Student: The target is a YkgJ family cysteine cluster protein: MEVVLDCLKIKCHKCCEETEMQLSKSDIKRIEKLGYKADEFSEVKDGVRVLKNVDGKCFFLKDGKCSIYESRPFGCRLYPVVWDVERKRAVVHDFCPLASSVSKITLKKVERALKKHILSIFDEL

The starting antibody Fv, numbered sequentially along each chain, is: VH: EVQLVESGGGLVQPGGSLRLSCAASGFRVTLNDMVWVRQAPGKGLEWVAFIEFIMGKKYYADTMKGRFTISRDNSKNTLYLQMNSLRAEDTAVYYCTRYSVGTNLLDVWGQGTLVTVSS VL: DIQMTQSPSSLSASVGDRVTITCSASSSVLGVYWYQQKPGKSPKPWIYRTDNLASGVPSRFSGSGSGTDFTLTISSLQPEDFATYYCQHNYAGSMTFGQGTKVEIK

Modelled complex:
Amino acid sequence: MEVVLDCLKIKCHKCCEETEMQLSKSDIKRIEKLGYKADEFSEVKDGVRVLKNVDGKCFFLKDGKCSIYESRPFGCRLYPVVWDVERKRAVVHDFCPLASSVSKITLKKVERALKKHILSIFDEL
Amino acid sequence: EVQLVESGGGLVQPGGSLRLSCAASGFRVTLNDMVWVRQAPGKGLEWVAFIEFIMGKKYYADTMKGRFTISRDNSKNTLYLQMNSLRAEDTAVYYCTRYSVGTNLLDVWGQGTLVTVSS
Amino acid sequence: DIQMTQSPSSLSASVGDRVTITCSASSSVLGVYWYQQKPGKSPKPWIYRTDNLASGVPSRFSGSGSGTDFTLTISSLQPEDFATYYCQHNYAGSMTFGQGTKVEIK
Repeated sequence: MEVVLDCLKIKCHKCCEETEMQLSKSDIKRIEKLGYKADEFSEVKDGVRVLKNVDGKCFFLKDGKCSIYESRPFGCRLYPVVWDVERKRAVVHDFCPLASSVSKITLKKVERALKKHILSIFDEL
Repeated sequence: EVQLVESGGGLVQPGGSLRLSCAASGFRVTLNDMVWVRQAPGKGLEWVAFIEFIMGKKYYADTMKGRFTISRDNSKNTLYLQMNSLRAEDTAVYYCTRYSVGTNLLDVWGQGTLVTVSS
Repeated sequence: DIQMTQSPSSLSASVGDRVTITCSASSSVLGVYWYQQKPGKSPKPWIYRTDNLASGVPSRFSGSGSGTDFTLTISSLQPEDFATYYCQHNYAGSMTFGQGTKVEIK
């Protein structure tokens, strides 16, 4: 499973605060296999299913760590790698504080997977 | 053709609320990073809010935290700025703009919508 | 927070002049971004990552600098170049613009 940053090793959880992580059907099924119900951890907002927040933090953020780290939504695994719609390429989100931690090799490894993920949510690129 | 069109500006009393809209065409708001920037009359540019498209991570300028909320609606292809507890210093033209992750520029701008906070 | 300070606040120059605008950051930044704004119009992207021209920007414009000190230069000022120019940085979840430099034709 594709992973860009090891947030547990760097002990960073800033991406888990004030977010509206958009979930694919695959994300929902993967989390449900852990024993959760979809409406327990997510809600529909403006036609897209997103992770819930509790007190401004992701539902799964417990004691500064993601409690489902190995089963994280696909967007959480790839951030700060994002999609440049204009150039149709994976790029590093330079606005993110951790952007300098991402290598060019990692960027290339995750590009195809990121494209498939975006298509699964939006059916367009 | 890529275009952004803001609306919802107007005259509002201090302490009031207003919701600005920004309709996008030629691209999807939920597939792009989106930003609000404002400009008080005769003054410079000031960043207001930023929403990142993958995680929906929201960022705000310190002076806007707790009062303003950036959001988006995929079905309407529209970006919003909810402004509460408005003050005279919030009087400005509000621009919506798109952040290019490839260049880090704010590369598409709307024409702006004027918000006037006055009693 | 990184503050961006532009100098001068305004200048007057003649067509054909070389014009230099400076931008100083309160702390070291990886690069700066420039925007051009004409009266009554929205800003236009101009220069990114210090020295890369945005699409459609004339080659008489250039950017340079590193660390805390950056410049925008117009090698031969043209009538269409009078505008206000803003520098900006993006870093660690924050955006900050300089106060702007107004370029006027004598």

Tutor: All structures and binding effects here are computed predictions, not measurements.

Student: True or false: light-chain Ser94→Trp would favor binding.

Tutor: False; it is predicted to disfavor binding. Ser94, in CDR-L3, only grazes target Phe95, and tryptophan finds no lasting partner. Heavy-chain Tyr99 gains a hydrogen bond to target Asp94, but light-chain Gly93 loses its backbone bond to Phe95, suggesting that the bulky ring disturbs the loop.

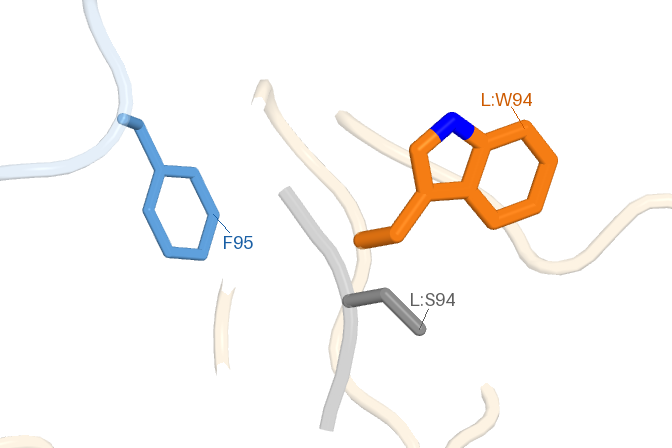
Light-chain Ser94→Trp near target Phe95, with the old side chain gray, the new one orange and target residues blue. Throughout, dashed lines are the polar contacts of just the one model drawn; the text counts only contacts that most of the models share.

Student: Does light-chain Gly93→Arg compromise recognition?

Tutor: Yes, in the prediction. Gly93 bonds to target Phe95 backbone to backbone, whereas the arginine variant cannot be placed reliably. A long, charged side chain may suit this spot poorly.

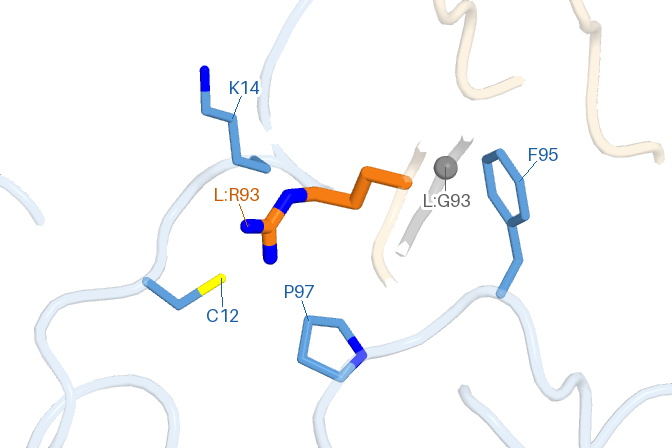
Light-chain Gly93→Arg with target Cys12, Lys14, Phe95 and Pro97.

Student: What does heavy-chain Asp33→Arg + light-chain Gly93→Thr do to binding?

Tutor: Predicted binding weakens greatly. Asp33, in CDR-H1, hydrogen-bonds to target His93, and Gly93 to target Phe95. The variant's placement is uncertain, and neither mutation can be blamed separately.

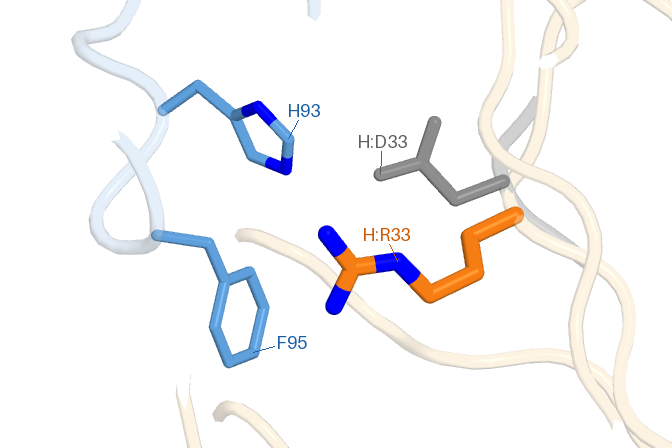
Heavy-chain Asp33→Arg with target His93 and Phe95.

Student: Is heavy-chain Tyr99→Thr enhancing, neutral or detrimental for affinity?

Tutor: Strongly detrimental, as modelled. Tyr99, in CDR-H3, only brushes target Asp94 and Phe95, yet threonine leaves no dependable binding arrangement. Such light contacts don't explain the drop; perhaps the ring supports the loop.

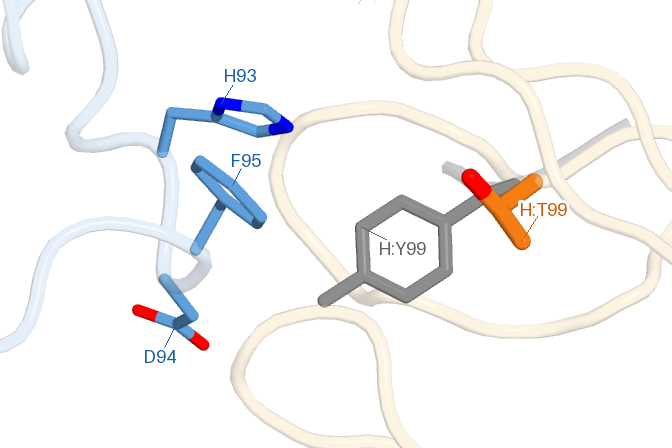
Heavy-chain Tyr99→Thr with target His93, Asp94 and Phe95.

Student: True or false: heavy-chain Leu31→Phe + Gly56→Asn would favor binding.

Tutor: True, by prediction, and this becomes the current lead. In CDR-H1, Phe31 keeps leucine's contacts with target Phe122 and Glu124 and also reaches Leu125. In CDR-H2, Asn56 lies against target Glu20 and hydrogen-bonds to its backbone, replacing glycine's backbone bond. Some neighboring contacts disappear, and either mutation could supply the gain.

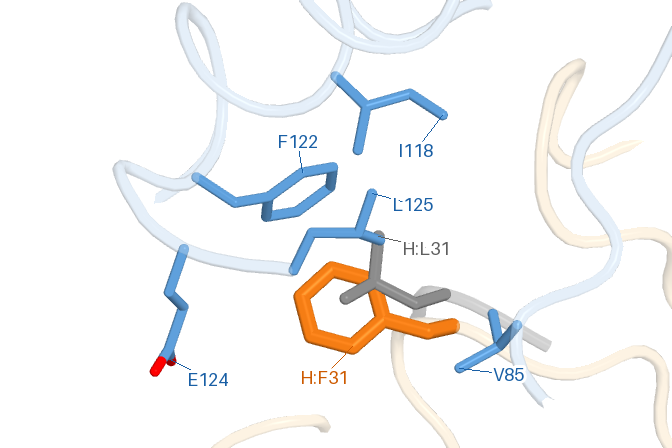
Heavy-chain Leu31→Phe with target Phe122, Glu124 and Leu125.

Student: Does heavy-chain Asp33→Lys + Phe53→Val compromise recognition?

Tutor: Yes, predicted recognition suffers badly. In the current lead, Asp33 bonds to target His93, while Phe53 in CDR-H2 touches target Ile118 and bonds through its backbone to Gln22. The variant has no trustworthy placement. Both positive replacements for Asp33 fare poorly, but neither comes alone.

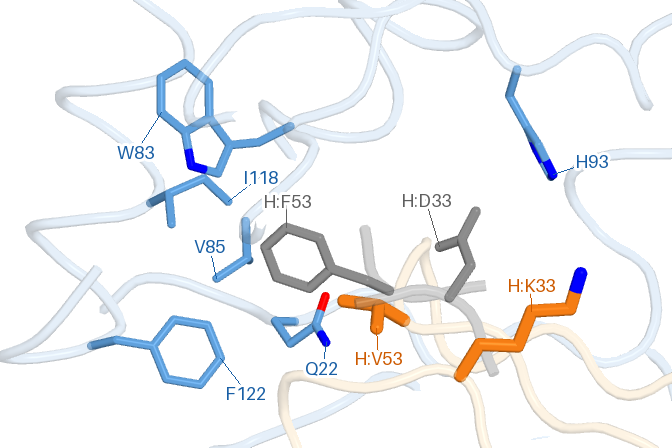
Heavy-chain Asp33→Lys + Phe53→Val with target Gln22, His93 and Ile118.

Student: What does heavy-chain Val101→Leu do to binding?

Tutor: It is expected to weaken it. Val101, in CDR-H3, rests against target Val82, Asp84 and Val91. Leucine keeps these and adds His93, so contacts alone don't explain the loss. The compact valine may simply fit better.

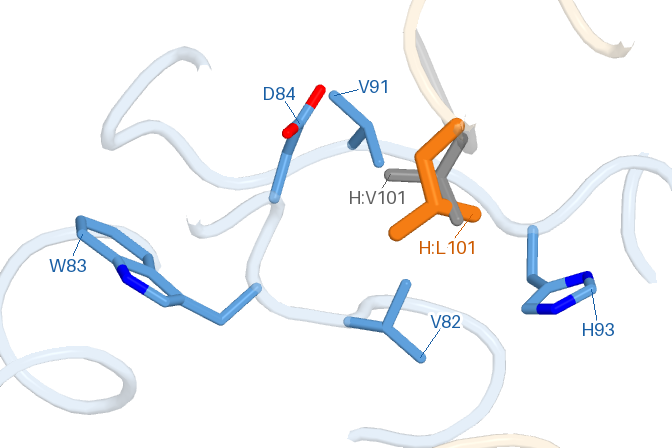
Heavy-chain Val101→Leu with target Val82, Asp84, Val91 and His93.

Student: How would you classify heavy-chain Gly102→Ser?

Tutor: Neutral for predicted affinity, so it isn't kept. This CDR-H3 glycine skims target Asp84 and Arg87. Serine hydrogen-bonds to Asp84 and leans on Arg87, but the new bond may only replace one made with water.

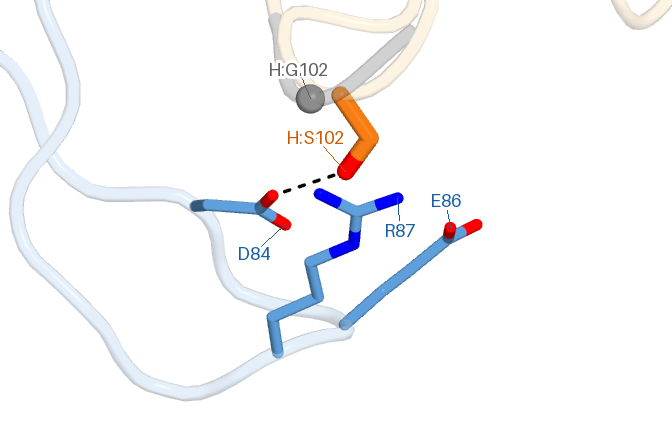
Heavy-chain Gly102→Ser with target Asp84, Glu86 and Arg87.

Student: True or false: heavy-chain Met55→Gly would favor binding.

Tutor: True in the prediction, giving a new current lead. This CDR-H2 methionine touches target Cys15, Thr19, Met21 and Tyr79. Glycine gives those up, keeps the backbone bond to Glu20 and adds one to Gln22. Heavy-chain Glu52 now bonds to target Tyr79, and heavy-chain Ile54 meets target Met21, so removing bulk probably lets the loop settle closer.

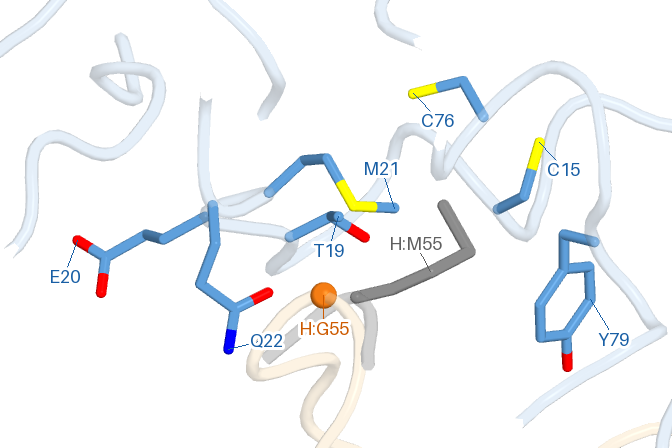
Heavy-chain Met55→Gly with target Cys15, Glu20, Met21, Gln22 and Tyr79.

Student: Does heavy-chain Arg98→Asn compromise recognition?

Tutor: No, modelled recognition is about the same. Arg98, in CDR-H3, forms a salt bridge with target Glu86, while asparagine makes no persistent contact. The bridge apparently adds little, and the current lead stays.

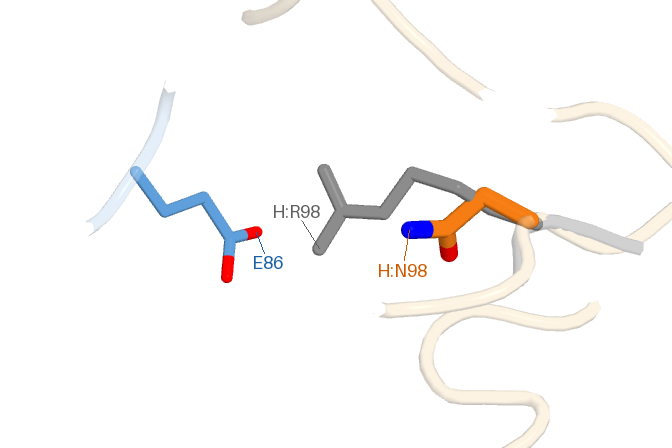
Heavy-chain Arg98→Asn with target Glu86.

Student: What does light-chain Ala92→Gly do to binding?

Tutor: Nothing notable; predicted binding holds steady, and alanine stays. Either residue makes the same CDR-L3 backbone bond with target Phe95, so the methyl group seems dispensable.

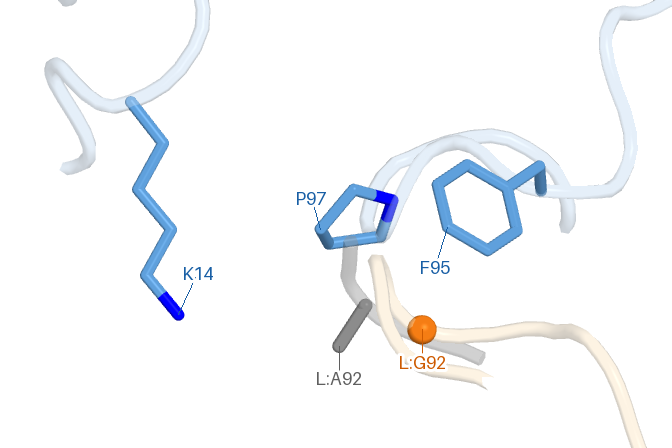
Light-chain Ala92→Gly with target Lys14, Phe95 and Pro97.

Student: Is heavy-chain Thr30→Ala + Val101→Trp enhancing, neutral or detrimental?

Tutor: Severely detrimental to computed affinity. Alanine drops threonine's CDR-H1 contact with target Phe122. Tryptophan keeps valine's partners and adds target Trp83 and His93, while heavy-chain Phe31 loses target Glu124 and heavy-chain Ile54 loses target Ile118. Crowding at 101 would fit the leucine result, though the two mutations aren't separated.

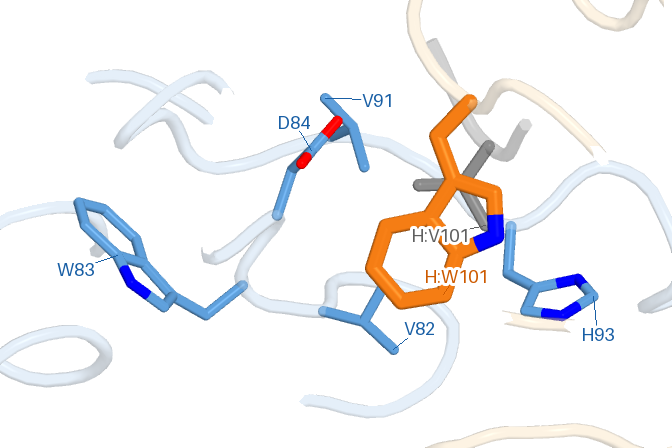
Heavy-chain Val101→Trp with target Val82, Trp83, Val91 and His93.

Student: True or false: light-chain Gly93→Phe would favor binding.

Tutor: True, as predicted, and it joins the current lead. The backbone bond to target Phe95 survives, and the ring nestles among target Lys14, Cys15, Tyr79, Phe95, Cys96 and Pro97. Heavy-chain Lys57 also shifts its hydrogen bonding to target Cys15. This largely hydrophobic pocket seems to welcome a neutral ring, which may explain why arginine fares worse.

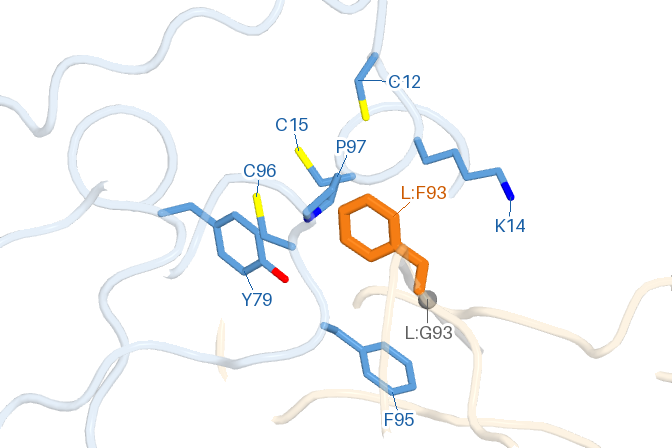
Light-chain Gly93→Phe with target Lys14, Cys15, Tyr79, Phe95, Cys96 and Pro97.

Student: Does heavy-chain Tyr99→Phe compromise recognition?

Tutor: Yes, the predictions say so. In the current lead, Tyr99 lies against target His93 and hydrogen-bonds to Asp94. Phenylalanine keeps only the His93 contact, and heavy-chain Asn104 and light-chain Asn90 also lose their hold on Asp94. The hydroxyl probably organizes this polar cluster.

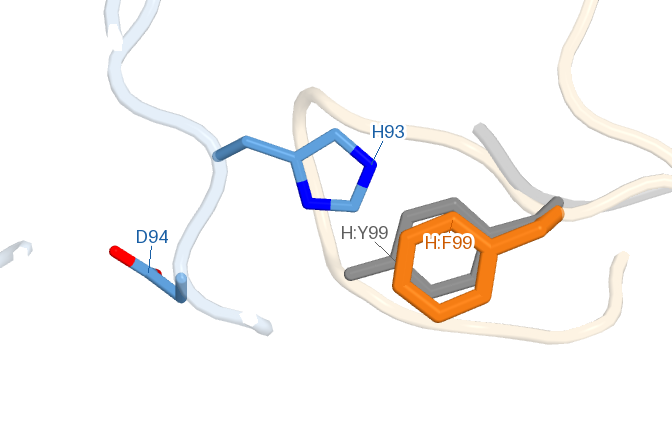
Heavy-chain Tyr99→Phe with target His93 and Asp94.

Student: What does heavy-chain Phe53→Gln do to binding?

Tutor: It weakens predicted binding. The backbone bond to target Gln22 remains, but the ring's contacts with target Val85 and Phe122 vanish. Polar glutamine is probably a poor cover for that hydrophobic surface.

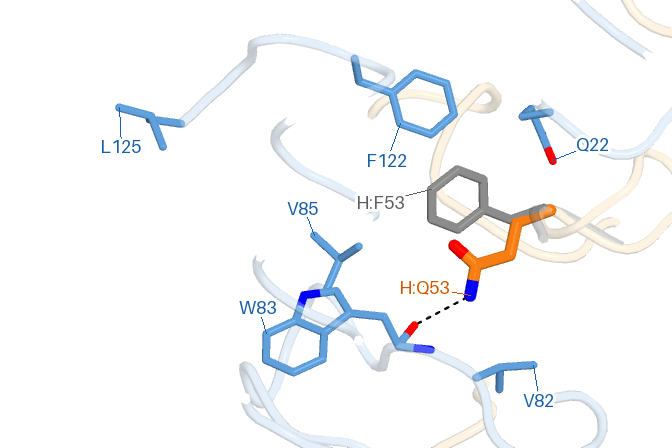
Heavy-chain Phe53→Gln with target Gln22, Val85 and Phe122.

Student: How would you classify heavy-chain Gly102→Ser + light-chain Ala92→Asp?

Tutor: Neutral, as computed, so neither is kept. Asp92 retains the backbone bond to target Phe95 and adds a salt bridge to Lys14. Ser102 trades glycine's backbone bond to target Asp84 for a bond to Arg87, which heavy-chain Ser100 loses.

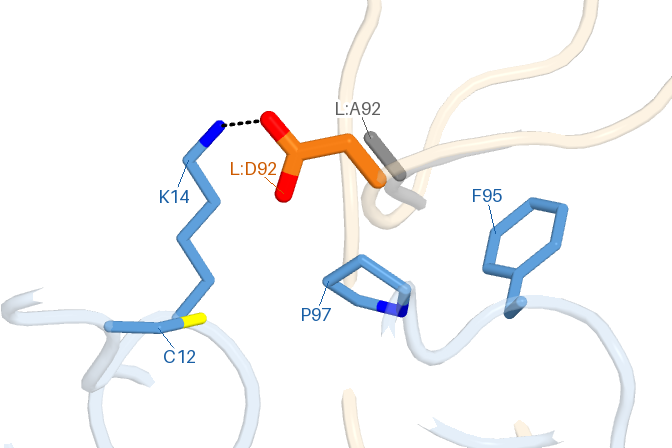
Light-chain Ala92→Asp with target Lys14, Phe95 and Pro97.

Student: True or false: heavy-chain Gly102→Ser alone would favor the current lead's binding.

Tutor: False; predicted binding is essentially unaffected, and glycine stays. Serine again takes over target Arg87 from heavy-chain Ser100, apparently an even exchange. This suggests that the salt bridge from light-chain Asp92 also adds little.

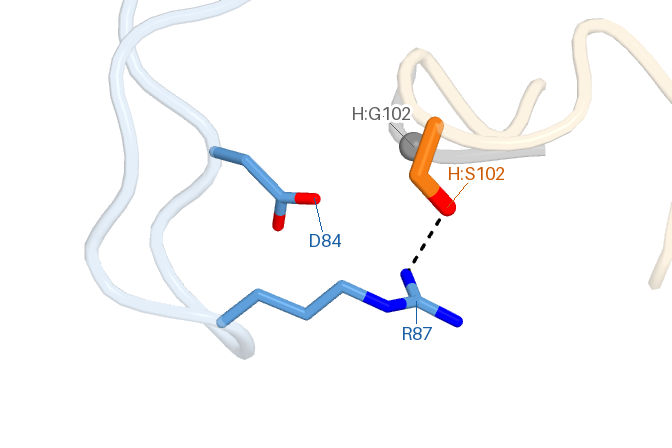
Heavy-chain Gly102→Ser with target Asp84 and Arg87.

Student: Which design is best overall?

Tutor: The one carrying heavy-chain Leu31→Phe + Met55→Gly + Gly56→Asn and light-chain Gly93→Phe. It is predicted to bind far better than the start, with a confidently modelled interface: VH: EVQLVESGGGLVQPGGSLRLSCAASGFRVTFNDMVWVRQAPGKGLEWVAFIEFIGNKKYYADTMKGRFTISRDNSKNTLYLQMNSLRAEDTAVYYCTRYSVGTNLLDVWGQGTLVTVSS VL: DIQMTQSPSSLSASVGDRVTITCSASSSVLGVYWYQQKPGKSPKPWIYRTDNLASGVPSRFSGSGSGTDFTLTISSLQPEDFATYYCQHNYAFSMTFGQGTKVEIK

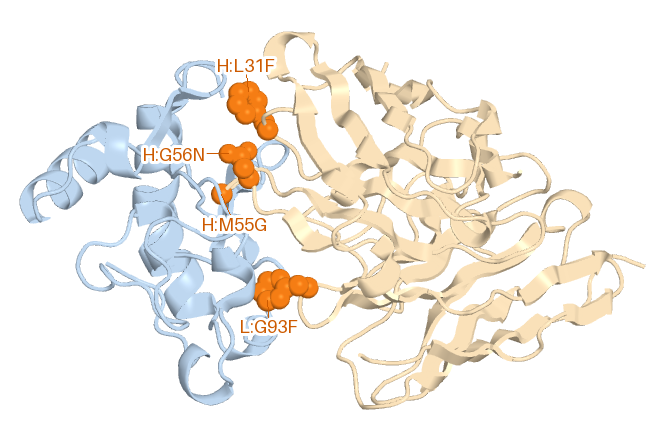
The final complex, target pale blue and binder pale orange, with side chains that differ from the start as orange spheres.

Student: What does this target want from a binder?

Tutor: The predictions favor aromatic rings on its hydrophobic patches: light-chain Phe93 in the pocket by target Tyr79, Phe95 and Pro97, and heavy-chain Phe53 against target Val85 and Phe122. Heavy-chain Phe31 extends that cover, though it shares its credit with Asn56.

They also favor a close fit, with glycine at heavy-chain 55 for backbone bonds around target Glu20 and Gln22, and compact valine at heavy-chain 101. Target Asp94 is best served by heavy-chain Tyr99 with its hydroxyl, and heavy-chain Asp33 seems worth keeping beside target His93. The salt bridges at heavy-chain 98 and light-chain 92, and serine at heavy-chain 102, make little difference.

The predictions argue against extra bulk at heavy-chain 101, tryptophan at light-chain 94, arginine at light-chain 93, glutamine at heavy-chain 53 and, less certainly, positive charge at heavy-chain 33.